User: The target is a CARD domain-containing protein from Hyloidea.

Target sequence: MGNKARGELKGFRLQLVERCSEPLIKGLIDELIDEKILSDAEMETIIQGNALRADKCRLLIDIVIGKGDKSCNKLLQKIREKDPALSEDLGITDNPKNNNNSTLDLIGSSEPQSFFMA

Starting binder: SISLDELIRIVRRIIRAARRGDERGRDRLLRELRSYVPGLSYADAQDFLDRVFSEIDEEEDEDDEVTERVLDAVFPIIMPVILRKLRERARAR

The two are predicted to dock like this:
Amino acid sequence: MGNKARGELKGFRLQLVERCSEPLIKGLIDELIDEKILSDAEMETIIQGNALRADKCRLLIDIVIGKGDKSCNKLLQKIREKDPALSEDLGITDNPKNNNNSTLDLIGSSEPQSFFMA
Amino acid sequence: SISLDELIRIVRRIIRAARRGDERGRDRLLRELRSYVPGLSYADAQDFLDRVFSEIDEEEDEDDEVTERVLDAVFPIIMPVILRKLRERARAR
Repeated sequence: MGNKARGELKGFRLQLVERCSEPLIKGLIDELIDEKILSDAEMETIIQGNALRADKCRLLIDIVIGKGDKSCNKLLQKIREKDPALSEDLGITDNPKNNNNSTLDLIGSSEPQSFFMA
Repeated sequence: SISLDELIRIVRRIIRAARRGDERGRDRLLRELRSYVPGLSYADAQDFLDRVFSEIDEEEDEDDEVTERVLDAVFPIIMPVILRKLRERARAR
């Protein structure tokens, strides 16, 4: 019940590993350091310990999975913010009522409301 | 030189012990993992973690609390080893 984001991240893991770019990985790391989810030592290990972009992405994701559901939710949120096209391609959504094209629920409002609900 | 399949069989036994409430058996099996996992290469450690995720998903039961507790117990054994292996490789240069 309280591990929905961890399960979702596990489900997207392999596709993210295949598709994530170096700039996305570095941007996500910066965000997660700001959120105090990653340490500088973990960042150095991800970037300097892995020559291949796929291996960097895999390690980033696995570290976040090990830190719990809240951390996984934050990573998914940041992926949607930093790479909306990839998120759309893979079906990464944080809208609880949006399994497909539920963005039509926002008709009549110029402000997205689904992200104000904590 | 333990195989990945043997490690995964230990994980399955941990899950079954946790479902029975067998704390002694679970803890013994976790100690077995702790003895084997530091000897894994980085690639084998990643493959093990991938298989752990698969095994937990295959446990179709709605006992998510048990499988989450098992993951929480296994993750601290494997992730520090992965990170250490990568840091040791960097230092050896």

All structures and binding outcomes here are computed by structure prediction rather than measured.

The first step is L7M, in the binder's helix 1, where Leu7 has no steady target contact. Could it cost the binder some grip?

Model: No, the predicted grip tightens, and this becomes the parent, the design that further mutations build on. Met7 makes no steady contact either, but the binder's Ala90 and Arg93 now reach the target's Gln48. Any effect is probably indirect, perhaps through how the helices settle together.

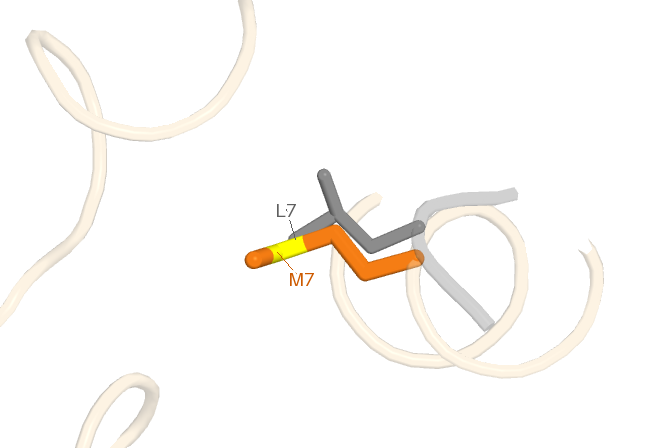
L7M, with the old side chain gray and the new one orange; target residues, blue in close-ups, are too distant to appear. These views use one predicted model apiece and draw its polar contacts as dashes; the text counts only contacts that most of the models share.

User: Binder Ile14 has no steady contact, Glu68 touches target Asn3 and forms a salt bridge with Arg6, and Phe75 rests against target Asp62, Ile65 and Gly66. How would a binder carrying I14A, E68Q and F75H fare?

Model: Likely far worse than the parent, with no reliable placement on the target. Losing the salt bridge or loosening the binder's core could matter, but the three mutations cannot be judged separately.

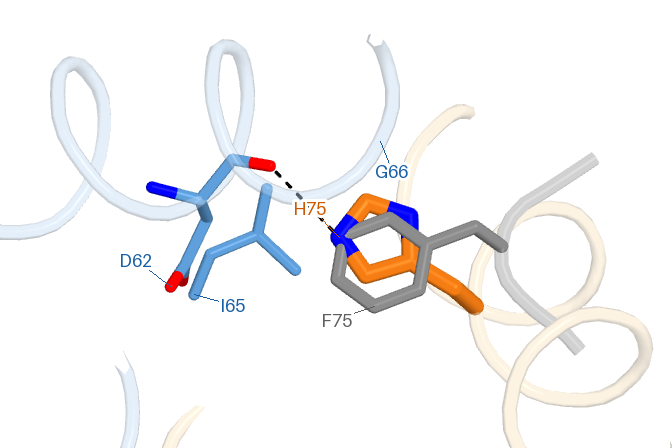
F75H beside target Asp62, Ile65 and Gly66.

User: Binder Asp57, in helix 3, only grazes target Lys10. State how D57S alters the interaction.

Model: The predicted interaction is greatly diminished, and the binding position becomes uncertain. So light a contact hardly explains this, though the negative charge may attract Lys10 even without a close pairing.

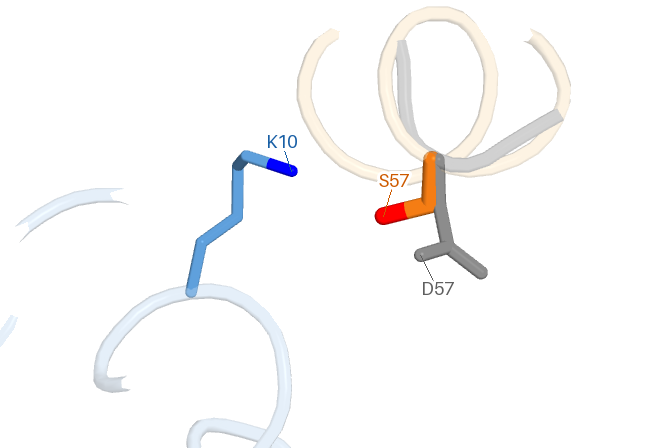
D57S laid onto the parent's pose, near target Lys10.

User: Binder Arg87, in helix 4, leans on target Thr45. Should I expect R87I to boost binding?

Model: No, expect a steep decline, with no convincing complex predicted. Isoleucine is shorter and cannot hydrogen-bond through its side chain, so it may suit this polar spot poorly.

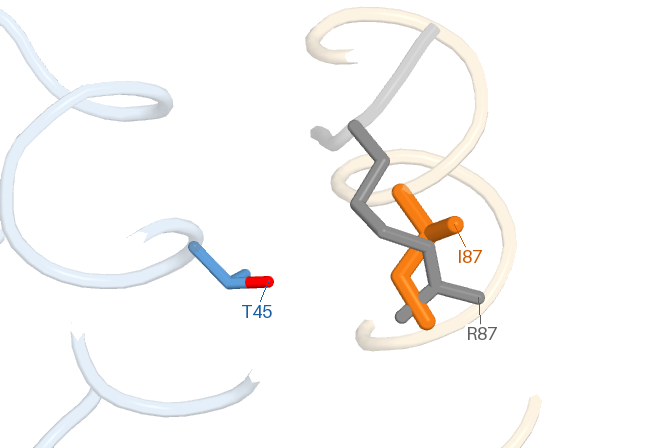
R87I beside target Thr45.

User: The binder's loop residues Glu62 and Asp63 have no steady contacts, while its Arg93 hydrogen-bonds to the backbone of target Gln48. Estimate whether E62Y, D63E and R93S together improve, impair or maintain binding.

Model: They likely impair it severely, leaving no dependable pose. Serine may be too short to reach Gln48, but the loop mutations could equally be responsible.

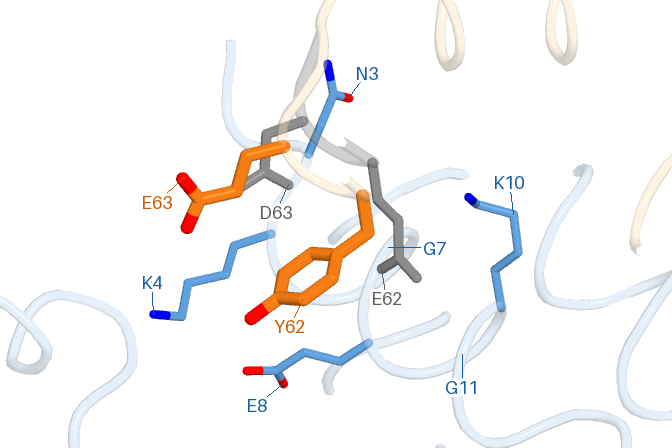
E62Y and D63E near target Asn3, Lys4, Gly7, Glu8, Lys10 and Gly11.

User: Binder Glu68, in helix 4, touches target Asn3 and pairs with Arg6. How would E68R change the interaction?

Model: It is predicted to weaken it greatly, and the binder finds no clear seat. Placing a long, positive side chain beside Arg6 probably turns attraction into repulsion.

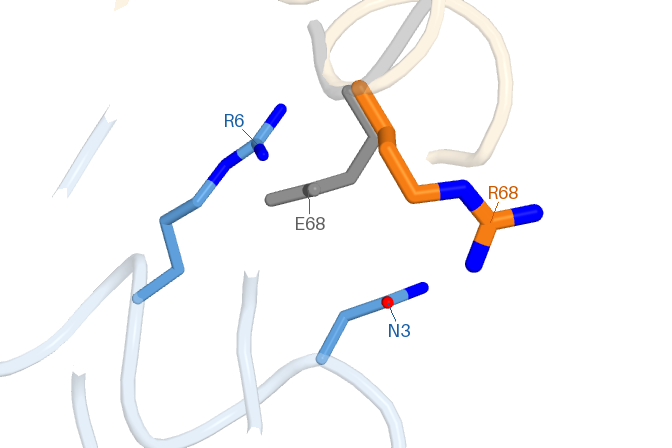
E68R laid onto the parent's pose, near target Asn3 and Arg6.

User: Binder Arg31 has no steady contact, Phe75 lies against target Asp62, Ile65 and Gly66, and Leu83 against target Thr45, Leu59 and Ile63. Could R31A, F75H and L83M together loosen the grip?

Model: No, the predicted grip tightens greatly, making this the new parent. His75 hydrogen-bonds to the backbone of target Asp62 and still touches Gly66. Met83 keeps leucine's partners and adds target Glu42, while Ala31 has no steady contact. Elsewhere, binder Glu68 gains a salt bridge with target Lys10, and binder Leu86 loses touch with target Asn50.

A ring that can hydrogen-bond and a longer, flexible hydrophobic chain both plausibly help, but no single mutation can take the credit. F75H evidently does not doom a design, despite its earlier showing in other company.

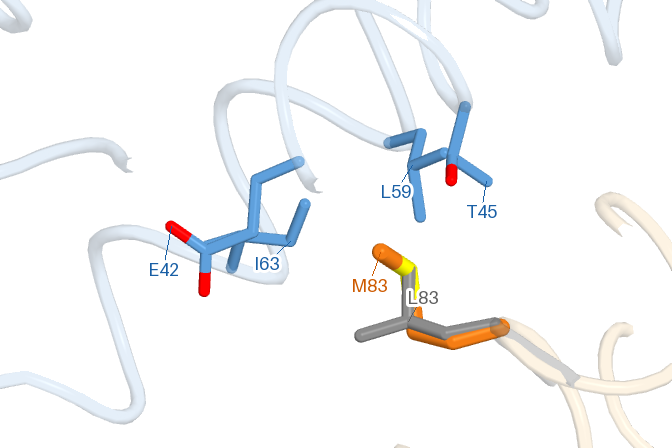
L83M among target Glu42, Thr45, Leu59 and Ile63.

User: In this parent, binder Asp57 has no steady target contact. Were the binder to carry D57Y, how would it fare?

Model: Likely far worse. Tyr57 does lie against target Lys10, but binder Phe53 loses contact with target Asp62. Serine and tyrosine both remove the negative charge, which suggests that charge matters more here than added surface.

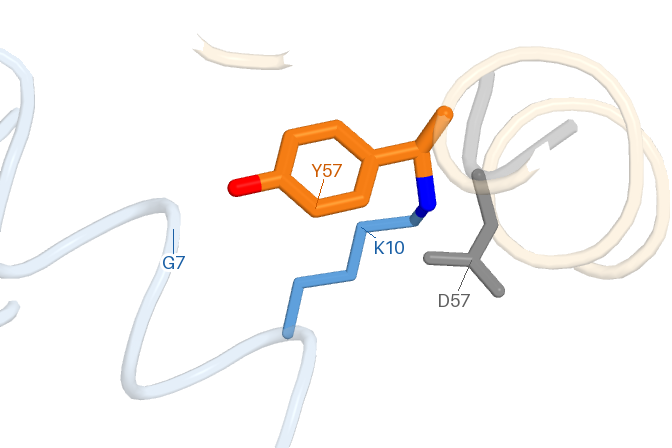
D57Y near target Gly7 and Lys10.

User: Binder Met79, in helix 4, nestles against target Leu59 and Asp62. State how M79K alters the interaction.

Model: The modelled interaction is sharply diminished, with no trustworthy pose. Although Asp62 offers an opposite charge, partly burying lysine beside Leu59 probably costs more than any pairing repays.

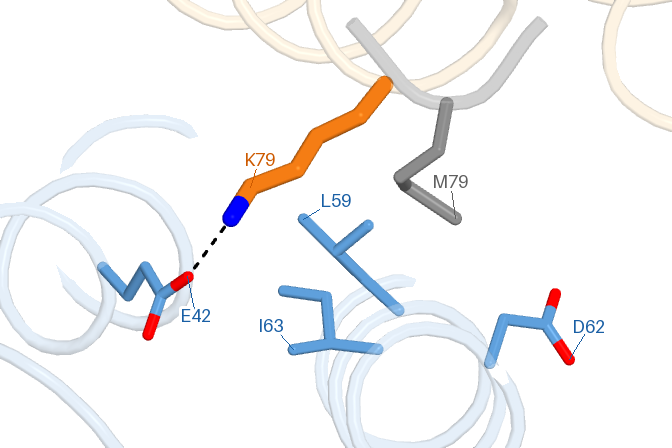
M79K near target Glu42, Leu59, Asp62 and Ile63.

User: Binder Asp72, in helix 4, forms a salt bridge with target Arg6. Should I expect D72I to boost binding?

Model: No, expect a large decline, as the prediction cannot place the binder reliably. Isoleucine offers Arg6 neither charge nor hydrogen bonds, so the lost bridge is the likely cause.

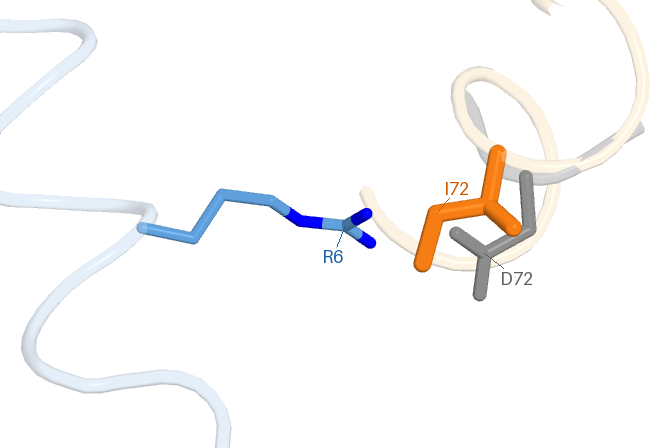
D72I laid onto the parent's pose, beside target Arg6.

User: Binder Leu86, late in helix 4, touches target Thr45, Gly49 and Leu59. Estimate what L86Y does to binding.

Model: It likely improves it, and this becomes the parent. Tyr86 contacts target Thr45, Ile46, Ala51, Asp55 and Leu59, and hydrogen-bonds to the backbone of Ile46. The larger ring seems to fill this site better while adding a polar anchor.

Elsewhere, binder Asp57 forms a salt bridge with target Lys10, and binder Asp50 is no longer close to the like charge of target Asp62. Binder Gln46 and Arg89 lose their contacts with target Arg58 and Gly49, respectively.

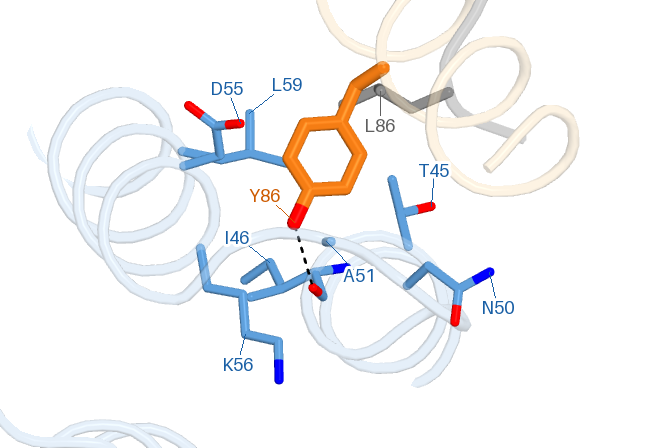
L86Y among target Thr45, Ile46, Asn50, Ala51, Asp55, Lys56 and Leu59.

User: Binder Arg9, in helix 1, has no steady target contact. How would R9D change the interaction?

Model: It likely wouldn't change it much, and the parent stays. Asp9 makes no steady contact either, so the charge reversal is presumably too remote to matter.

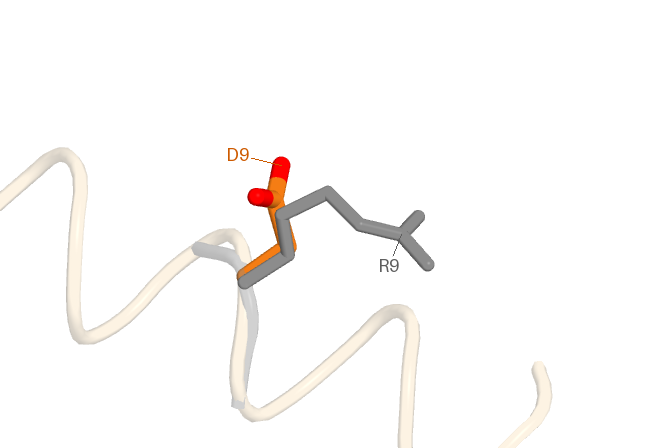
R9D, with no target residue close enough to be drawn.

User: Binder Phe53, in helix 3, sits among target Lys10, Arg13, Asp62 and Ile65. Could F53W cost some grip?

Model: Yes, the predicted grip loosens greatly. Trp53 keeps three of those partners but loses Arg13, and binder Glu68 slips away from target Asn3. The bulkier ring may fit badly and nudge the binder out of position.

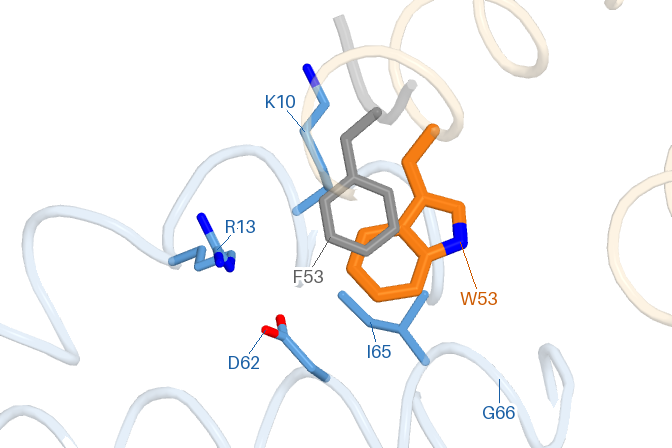
F53W among target Lys10, Arg13, Asp62, Ile65 and Gly66.

User: Binder Glu60, in a loop, has no steady contact. Glu68 touches target Asn3 and holds Arg6 through a salt bridge and a backbone hydrogen bond, and Ala90 touches target Gln48. How would a binder with E60F, E68Q and A90M fare?

Model: Likely far worse, with no well-defined complex. Methionine might crowd Gln48, and two negative charges disappear. E68Q has now appeared in two unfavorable combinations, but neither isolates it.

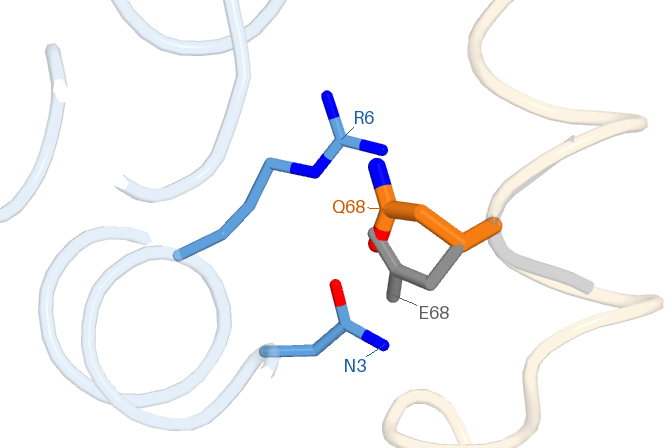
E68Q laid onto the parent's pose, near target Asn3 and Arg6.

User: Binder Glu68 still has those contacts with target Asn3 and Arg6. State how E68N alone alters the interaction.

Model: It leaves the predicted interaction about the same, and the parent is kept. Asn68 gives up the salt bridge and the Asn3 contact, but keeps the backbone hydrogen bond and makes another hydrogen bond to Arg6. A neutral polar partner apparently suffices, perhaps because binder Asp72 still supplies a negative charge.

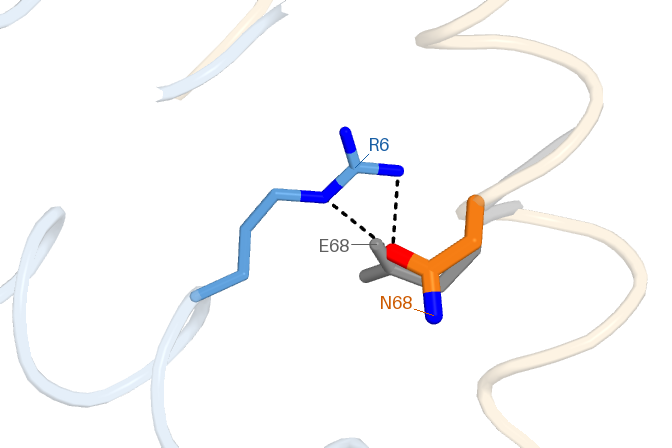
E68N beside target Arg6, with the parent laid onto the new pose.

User: Binder His75 hydrogen-bonds to the backbone of target Asp62 and Gly66, and rests against Gly66. Should I expect H75V to boost binding?

Model: No, expect a marked decline, with the pose left in doubt. Valine's side chain cannot make those bonds, and it probably covers this patch less well than the ring of either histidine or phenylalanine.

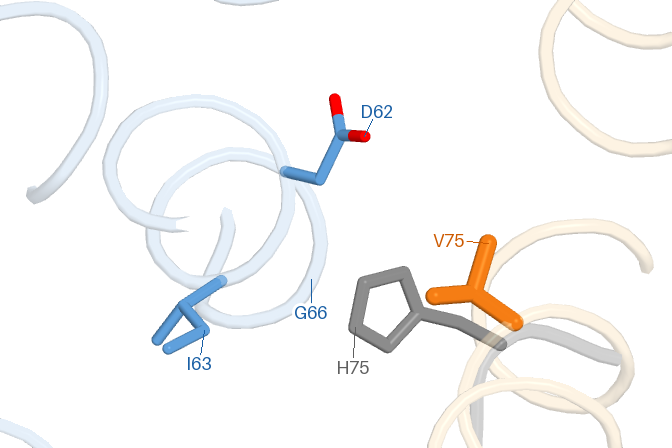
H75V laid onto the parent's pose, near target Asp62, Ile63 and Gly66.

User: Which design comes out best, and what does this target want from a binder?

Model: The best carries L7M, R31A, F75H, L83M and L86Y. It is predicted to bind far better than the starting design, with a confidently modelled interface.

Final binder: SISLDEMIRIVRRIIRAARRGDERGRDRLLAELRSYVPGLSYADAQDFLDRVFSEIDEEEDEDDEVTERVLDAVHPIIMPVIMRKYRERARAR

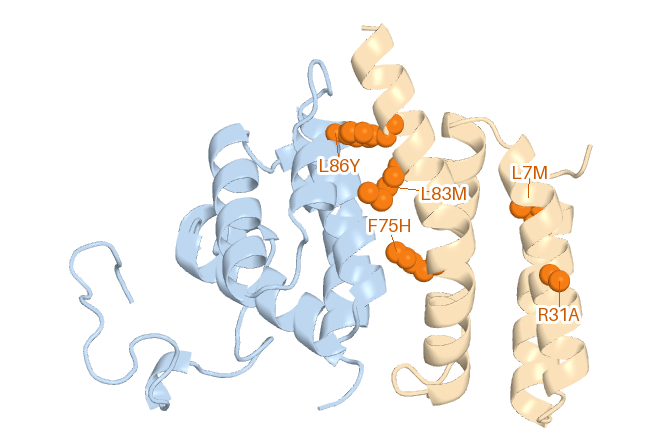
The final complex, with the target pale blue, the binder pale orange and the side chains that differ from the start as orange spheres.

The predictions favor an interface built on binder helices 3 and 4, with acidic side chains facing the target's basic patch: binder Asp50 to Arg13, Asp57 to Lys10, and Asp72 and Glu68 to Arg6. Asparagine also serves at position 68.

In the middle, they favor phenylalanine at binder position 53 against target Ile65 and its neighbors, histidine at 75 bonding to the target's backbone, and methionines at 79 and 83 against target Ile63, though His75 and Met83 are supported only as part of a combination. Further along, they favor tyrosine at 86, reaching target Ile46 and Leu59, and arginine at 87, hydrogen-bonding to target Thr45.

They argue against positive charge at binder positions 68 and 79, removing the acid at 57 or 72, enlarging the ring at 53, and short, branched hydrophobic side chains at 75 or 87.